Scientist: The target is the insertion element IS150 protein InsJ-like helix-turn-helix domain-containing protein.

Its sequence is: MSGILKIEISESEEQLRKLLKQVHEPLAKERIQVLFWIKTKQAETVNHLATLIGRHRTTGSRWLSQYRSKGLNSLLEIGKSSGRTKAIA

The starting nanobody, numbered sequentially along its chain, is: QVQLQESGGGLVQAGGSLRLSCAASGYTGSFNYFGWYRQAPGKEREFVAAINLGGNTSYADSVKGRFTISRDNAKNTVYLQMNSLKPEDTAVYYCAAFNRENGGEFYWGQGTQVTVSS

This is the structural model for those sequences.
Amino acid sequence: MSGILKIEISESEEQLRKLLKQVHEPLAKERIQVLFWIKTKQAETVNHLATLIGRHRTTGSRWLSQYRSKGLNSLLEIGKSSGRTKAIA
Amino acid sequence: QVQLQESGGGLVQAGGSLRLSCAASGYTGSFNYFGWYRQAPGKEREFVAAINLGGNTSYADSVKGRFTISRDNAKNTVYLQMNSLKPEDTAVYYCAAFNRENGGEFYWGQGTQVTVSS
């Protein structure tokens, strides 16, 4: 079936909203934005998500795959070179 | 501050057409995304159609082929052309917009009622 978003987002809506206010790095913010839209049901399908982010549909799918396998903090660090990860304060 | 104002709703017979408009004010840049959502009595709000700055669109399956979203960037306005209306399309229609400056949340309009009589 082509595109119903079925991923479970562990963080609460309020946690994601707080992160969106705290994170300023553009790419990391965009990736958290994707989680927020899915959590709040503002994005419902893969095609809808692609329209929201303005990128190829595989970009969102890649971010969600990374989120599912490595958790939220991995999305905050994708644009960074780091041997060790820290949570955003 | 950013405000979205919908217009164009009303009462129409099944098979008829309506065109909704949503004008954004209080922002001088371009919105990355406009979307239309709708909520019928007793139901959850649902996605209808969306358009991004690049002109890419998406539609809910229930409206595909009947509804067309478009935007006028110079006016910061999004439109929804609704053709072949059905009683099931009766709902309050909400405009939503997103830009990168608002911390990730949508701006929402107040809604406009669309009623399709059989």

Colleague: Everything said here about binding is inferred from computed structures, and nothing is measured.

Scientist: What happens on changing the binder's glycine 103 to leucine, in CDR3?

Colleague: The variant is predicted to bind more tightly and becomes the best design so far. Gly103 only grazes the target's Leu20, Lys29 and Gln33, whereas leucine rests against Lys29. The long hydrocarbon stem of lysine may offer a suitable surface for the new nonpolar side chain.

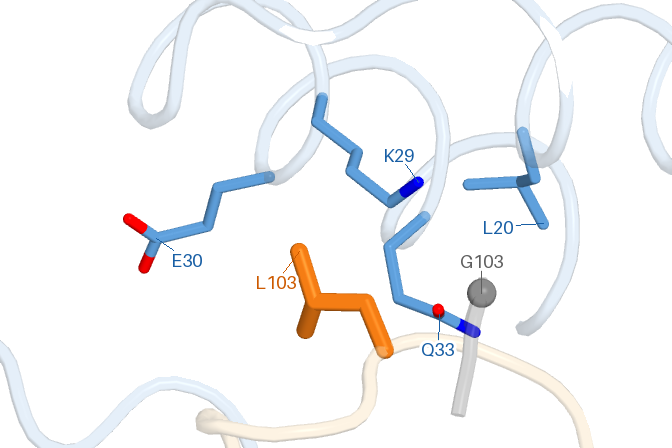
Glycine 103 to leucine, with the old residue in gray, the new one in orange, and the target's Leu20, Lys29, Glu30 and Gln33 in blue. These views use one predicted model apiece and draw its polar contacts as dashes; the text goes by what most predictions agree on, which may be fewer bonds.

Scientist: With Leu103 in place, what about phenylalanine 98 to isoleucine, also in CDR3?

Colleague: It is predicted to bind more weakly, so Phe98 stays. The ring lies against the target's Gln33 and Trp37, while isoleucine keeps only the Trp37 contact. A flat aromatic side chain probably covers this stretch of helix better than a shorter, branched one.

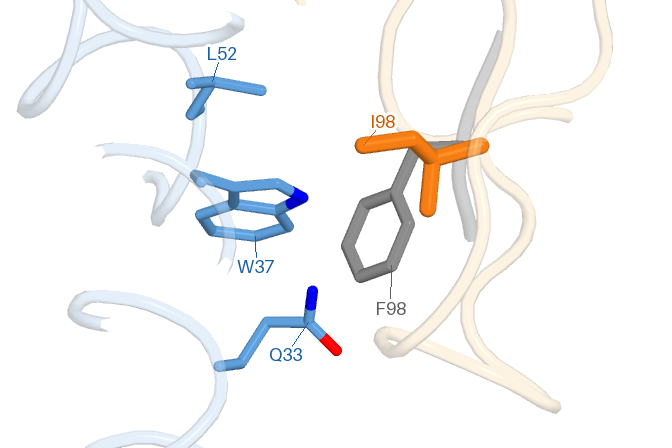
Phenylalanine 98 to isoleucine, beside the target's Gln33, Trp37 and Leu52.

Scientist: And glycine 104 to proline, in the same loop?

Colleague: This one is predicted to bind much more tightly, and the change is carried forward. Glycine offers just a backbone hydrogen bond to the target's Gln33. Proline keeps it and settles against the target's Leu20 and Phe36, while binder Leu103 now leans on Gln33. The ring plausibly both covers a hydrophobic patch and stiffens the loop. Binder Arg100 loses its salt bridge to the target's Glu30, but also escapes the nearby positive charge of target Arg55.

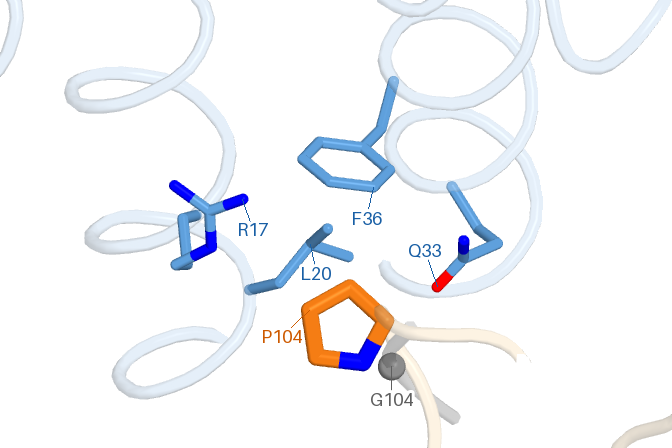
Glycine 104 to proline, with the target's Arg17, Leu20, Gln33 and Phe36.

Scientist: How does threonine 28 to serine, in CDR1, compare?

Colleague: It is predicted to bind about as tightly as the best design so far, which keeps Thr28. Neither residue makes a lasting contact with the target, so removing a methyl group here probably matters little. Binder Phe98 picks up a contact with the target's Leu52, without evident benefit.

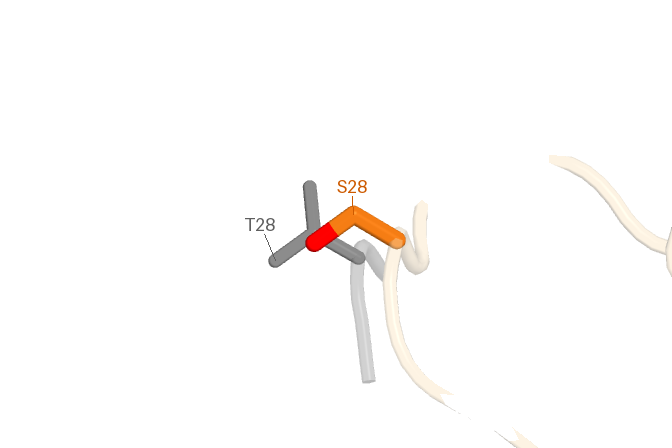
Threonine 28 to serine, with no target residue near enough to be drawn.

Scientist: What does glutamate 105 to glutamine do in CDR3?

Colleague: The nanobody is then predicted to bind more weakly, and Glu105 is retained. Glutamate forms a salt bridge with the target's Arg17 and lies against Phe36, but glutamine hardly reaches either. Binder Pro104 also loses its hydrogen bond to target Gln33, although it gains packing, as do binder Phe98 and Leu103. Since glutamine is nearly the same size, the missing charge is the likely cause.

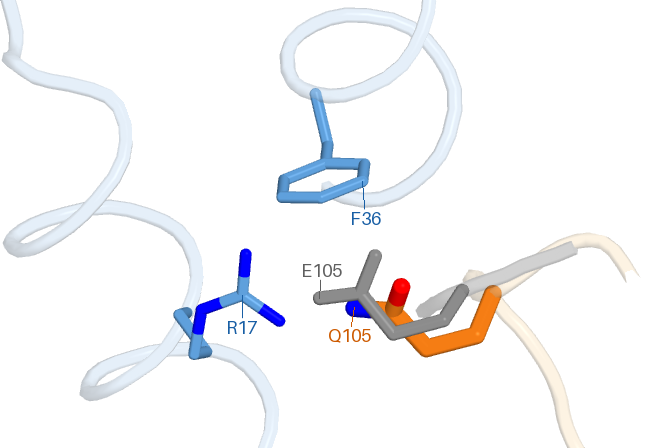
Glutamate 105 to glutamine, next to the target's Arg17 and Phe36.

Scientist: What comes of changing proline 104 to arginine?

Colleague: That variant is predicted to bind far more weakly and is set aside. Arginine preserves the backbone hydrogen bond to the target's Gln33 and the contact with Leu20, but loses Phe36 and brings a positive charge close to Lys21. Binder Leu103 shifts from target Gln33 to Lys29. Repulsion may add to the cost of losing the proline ring.

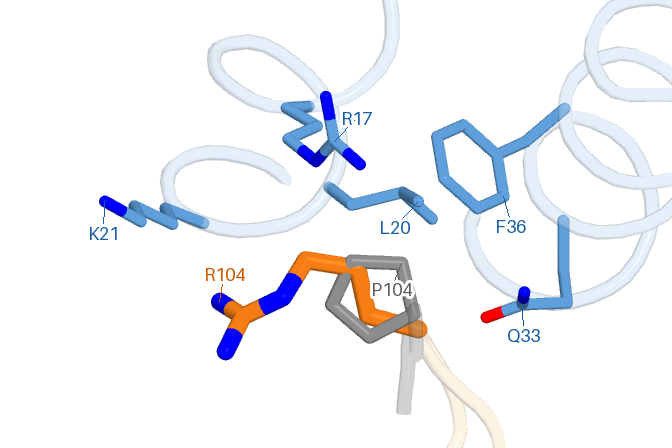
Proline 104 to arginine, among the target's Arg17, Leu20, Lys21, Gln33 and Phe36.

Scientist: And proline 104 to threonine?

Colleague: It too is predicted to bind much more weakly, so proline remains. The backbone bond to the target's Gln33 survives, but the packing against Leu20 and Phe36 disappears, and binder Leu103 comes away from Gln33. A new hydrogen bond from binder Arg100 to the backbone of target Ile53 does not compensate. Threonine is uncharged, which suggests that both replacements suffer mainly from lacking proline's fit and rigidity.

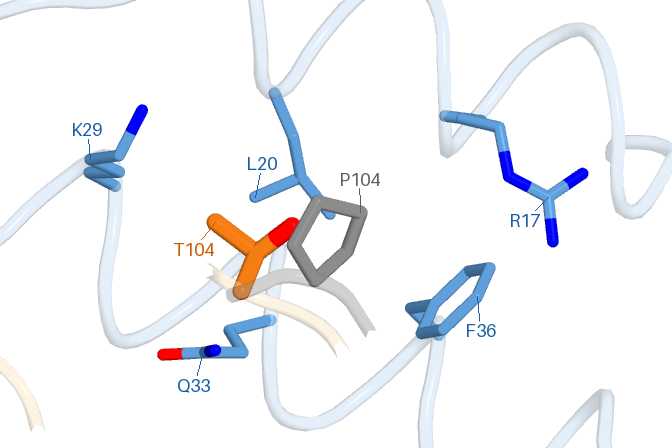
Proline 104 to threonine, with the target's Arg17, Leu20, Lys29, Gln33 and Phe36.

Scientist: Over in CDR2, how does serine 58 to aspartate fare?

Colleague: With aspartate, the design is predicted to bind far more weakly, and Ser58 stays. Serine touches the target's Asn47 and hydrogen-bonds to Thr51. Aspartate still meets Asn47, adding packing against His48 and a hydrogen bond to its backbone, but gives up Thr51. Those gains may be outweighed by the lost bond and the cost of drawing a charged group out of water.

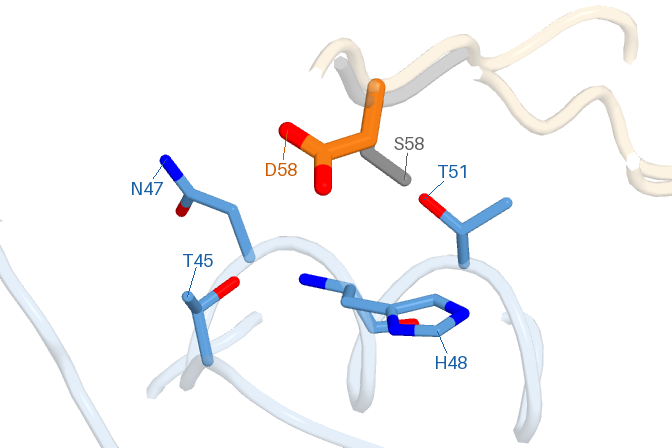
Serine 58 to aspartate, near the target's Thr45, Asn47, His48 and Thr51.

Scientist: Back in CDR3, what about phenylalanine 98 to valine?

Colleague: It is predicted to bind more weakly and is not kept. Phenylalanine rests on the target's Trp37, whereas valine only brushes Leu52. Binder Leu103 and Pro104 come against Trp37, and the Pro104 backbone bond switches to it from target Gln33. As with isoleucine, a smaller branched side chain seems a poor substitute for the ring.

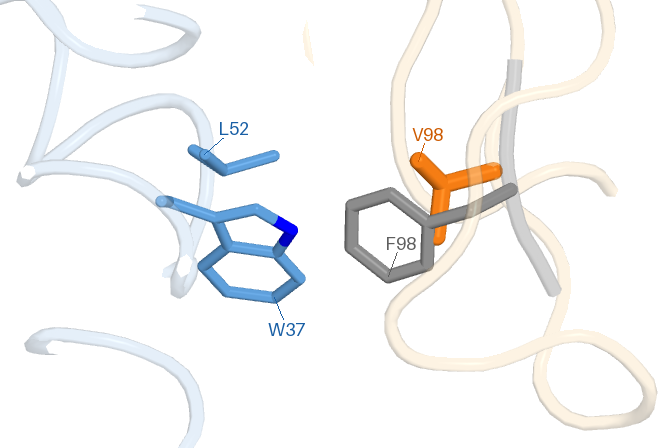
Phenylalanine 98 to valine, beside the target's Trp37 and Leu52.

Scientist: What if we change leucine 103 to glycine, now that Pro104 is there?

Colleague: The reversal is predicted to bind more weakly, so Leu103 is kept. Its contact with the target's Gln33 goes, and glycine makes no stable contact of its own. Binder Phe98 reaches Gln33 and binder Arg100 bonds to the backbone of target Ile53, without making up the difference. Leucine therefore appears to contribute even alongside proline.

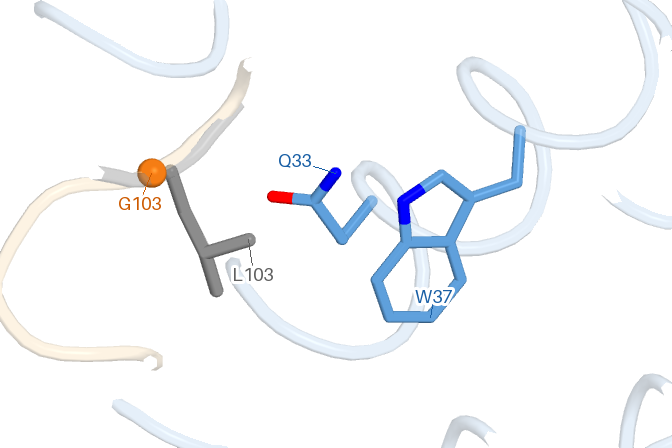
Leucine 103 to glycine, with the target's Gln33 and Trp37.

Scientist: Further along CDR3, what is the effect of phenylalanine 106 to methionine?

Colleague: This variant is predicted to bind more tightly and is now the best design so far. Methionine keeps the contacts with the target's Trp37 and Gln42 but lets go of Leu52, which binder Phe98 takes up. Framework Arg45 also gains a hydrogen bond to the backbone of target Thr40. A slimmer, flexible hydrophobic side chain may let the surrounding surfaces settle together.

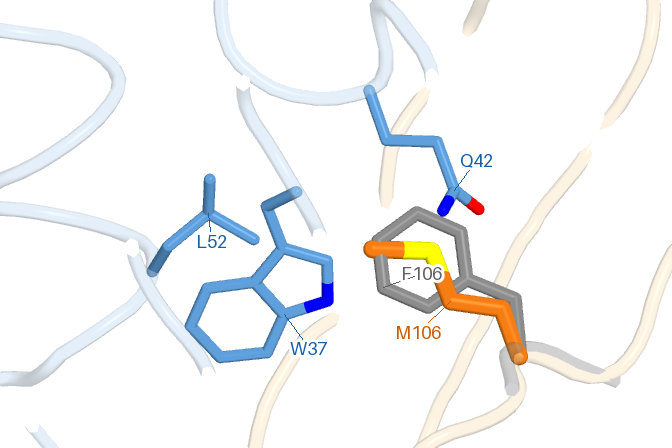
Phenylalanine 106 to methionine, alongside the target's Trp37, Gln42 and Leu52.

Scientist: On that background, what about asparagine 52 to tyrosine, in CDR2?

Colleague: It is predicted to bind much more weakly, and Asn52 remains. Asparagine sits against the target's Thr51 and hydrogen-bonds to its backbone. Tyrosine spreads over Thr51, Leu52, Ile53 and Gly54 but lacks that bond. Despite some new packing elsewhere, binder Tyr33 and Tyr37 lose their packing against target His48 and Gln42 respectively, and binder Asn56 loses its bond to Thr51. The bulky ring may disturb the wider fit.

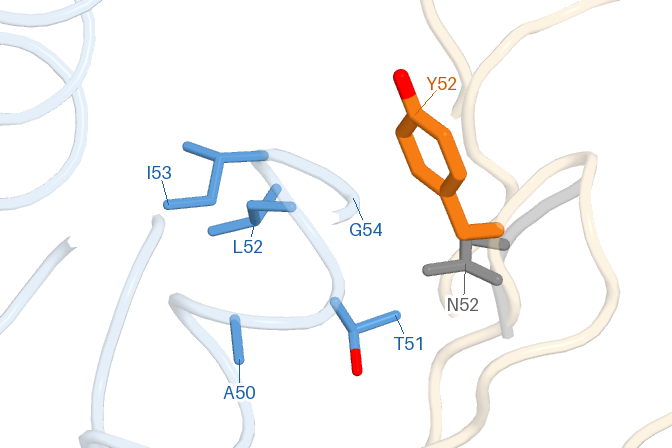
Asparagine 52 to tyrosine, with the target's Ala50, Thr51, Leu52, Ile53 and Gly54.

Scientist: How about methionine 106 to tyrosine, in CDR3?

Colleague: The tyrosine variant is predicted to bind far more weakly, so Met106 stays. It touches the target's Trp37 and Gln42 as methionine does, and adds Leu52. However, binder Tyr37 loses its packing against Gln42, and the hydrogen bonds from binder Arg45 to target Thr40 and binder Asn56 to target Thr51 vanish. A rigid ring may hold the surfaces apart, and the hydroxyl could make it harder to accommodate than phenylalanine.

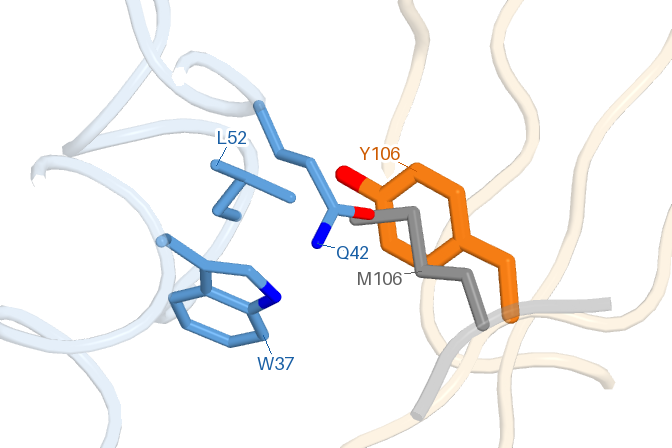
Methionine 106 to tyrosine, next to the target's Trp37, Gln42 and Leu52.

Scientist: What follows from changing the binder's alanine 50 to histidine, in CDR2?

Colleague: That design is predicted to bind much more weakly and is dropped. Alanine only skims the target's His48 and Thr51. With histidine, the complex cannot be modelled reliably, so there are no new contacts to interpret. Crowding is possible, but remains a guess.

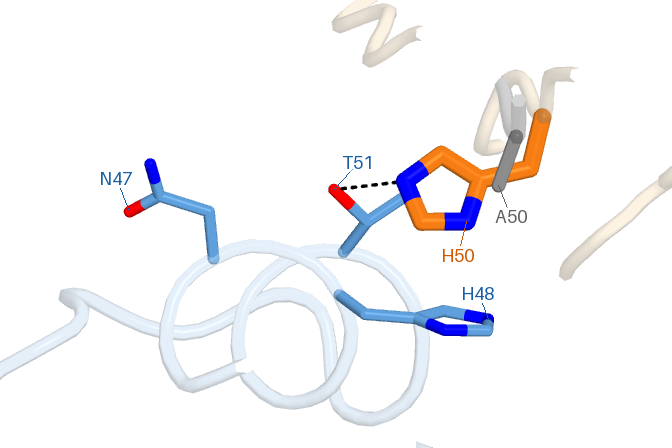
Binder alanine 50 to histidine, with the target's Asn47, His48 and Thr51.

Scientist: And serine 58 to glycine, in that same region?

Colleague: It is predicted to bind more weakly, leaving Ser58 in place. Glycine loses the contact with the target's Asn47 and the hydrogen bond to Thr51, which it now scarcely touches. Binder Asn56 loses its bond to Thr51 as well. Together with aspartate, this suggests that a small, neutral hydroxyl suits the position.

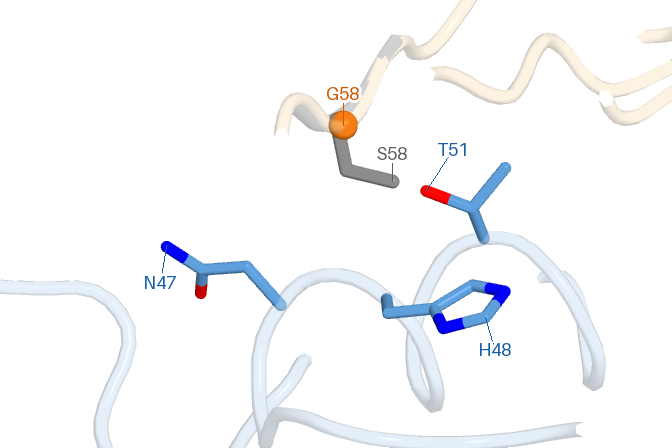
Serine 58 to glycine, near the target's Asn47, His48 and Thr51.

Scientist: What does asparagine 56 to glutamine do, also in CDR2?

Colleague: Predicted binding is essentially unchanged, and the best design so far keeps Asn56. Asparagine hydrogen-bonds to the target's Thr51, while the longer glutamine makes only glancing contact with target Ala50, Thr51, Gly54 and Arg55. That bond appears dispensable, so its loss alone probably does not explain the outcomes of other variants.

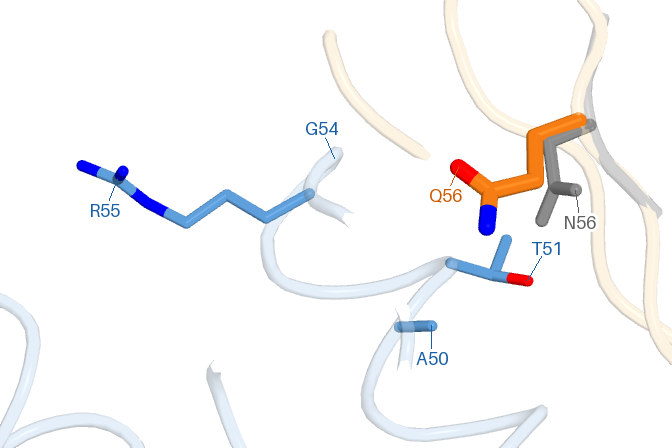
Asparagine 56 to glutamine, beside the target's Ala50, Thr51, Gly54 and Arg55.

Scientist: How does asparagine 52 to serine turn out?

Colleague: The serine variant is predicted to bind more weakly and is not adopted. It loses both the packing against the target's Thr51 and the bond to its backbone, though binder Ala50 now rests on Thr51. Serine is probably too short. Since both a smaller and a larger replacement lose that bond, asparagine's reach and amide group seem to matter.

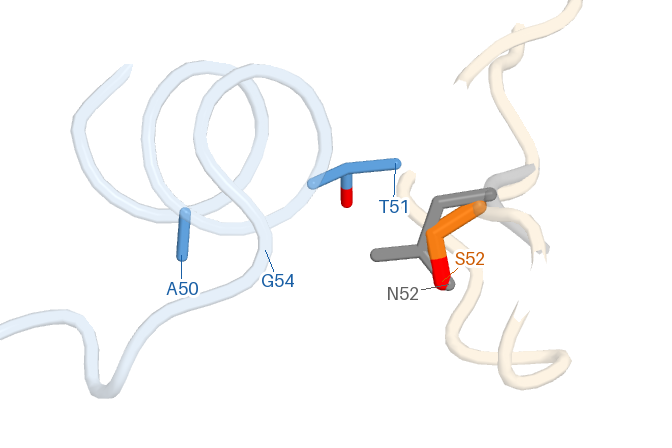
Asparagine 52 to serine, with the target's Ala50, Thr51 and Gly54.

Scientist: And the binder's alanine 50 to aspartate?

Colleague: It is predicted to bind far more weakly, so alanine stays. Aspartate presses on the target's Thr51, which alanine merely grazes, but binder Asn56 and Ser58 lose their hydrogen bonds to it, and binder Tyr33 loses its packing against target His48. Added bulk and charge probably disrupt these neighbours. Limited room would fit the histidine result too.

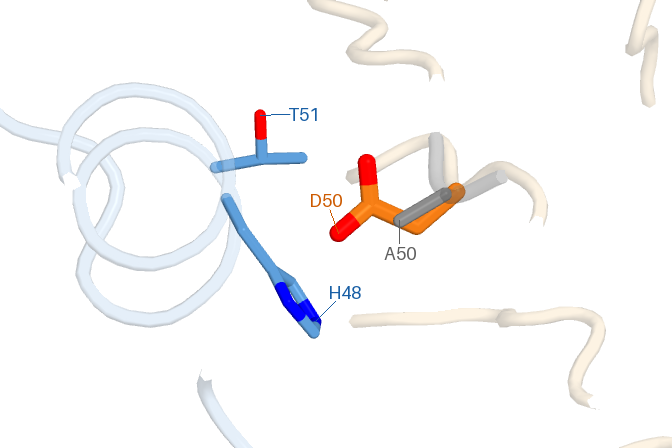
Binder alanine 50 to aspartate, next to the target's His48 and Thr51.

Scientist: Which design comes out best overall?

Colleague: The one combining glycine 103 to leucine, glycine 104 to proline and phenylalanine 106 to methionine. It is predicted to bind much more tightly than the starting nanobody, and its interface is modelled with confidence.

Its sequence is: QVQLQESGGGLVQAGGSLRLSCAASGYTGSFNYFGWYRQAPGKEREFVAAINLGGNTSYADSVKGRFTISRDNAKNTVYLQMNSLKPEDTAVYYCAAFNRENLPEMYWGQGTQVTVSS

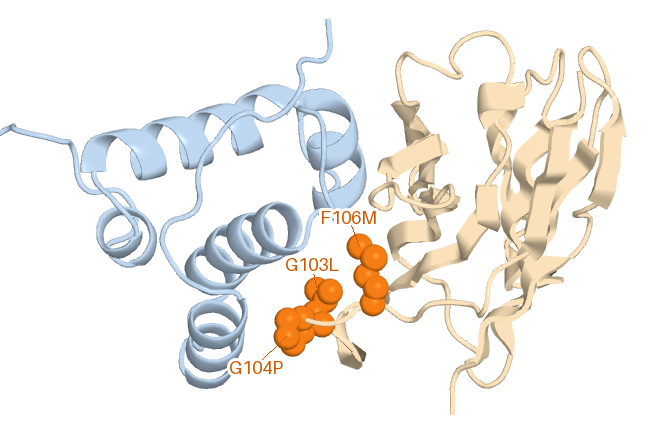
The whole final complex, with the target in pale blue, the binder in pale orange and the side chains that differ from the start as orange spheres.

Scientist: So what does this target want from a binder?

Colleague: The predictions favor a CDR3 that fits nonpolar side chains onto the target's helices. Pro104 brings the largest gain, covering the target's Leu20 and Phe36 while its backbone bonds to Gln33. Around it, they favor leucine at 103 against target Gln33, an aromatic ring at 98 against Trp37, a negative charge at 105 facing Arg17, and flexible methionine at 106 against Trp37 and Gln42.

Near the target's Thr51, they favor compact, neutral CDR2 residues: an amide at 52, a hydroxyl at 58 and little alanine at 50. Binder Tyr33, Tyr37 and Phe47 surround target His48, and binder Glu44 pairs with target Lys41, though no variant tests these. Binder positions 28 and 56 tolerate the conservative changes tried.

The changes to avoid are replacing Pro104, neutralizing Glu105, shrinking residues 52, 58, 98 or 103, and placing aspartate at 50 or 58, histidine at 50, or tyrosine at 52 or 106. Several of those side chains touch more of the target yet are predicted to weaken binding, apparently because they disturb contacts already in place.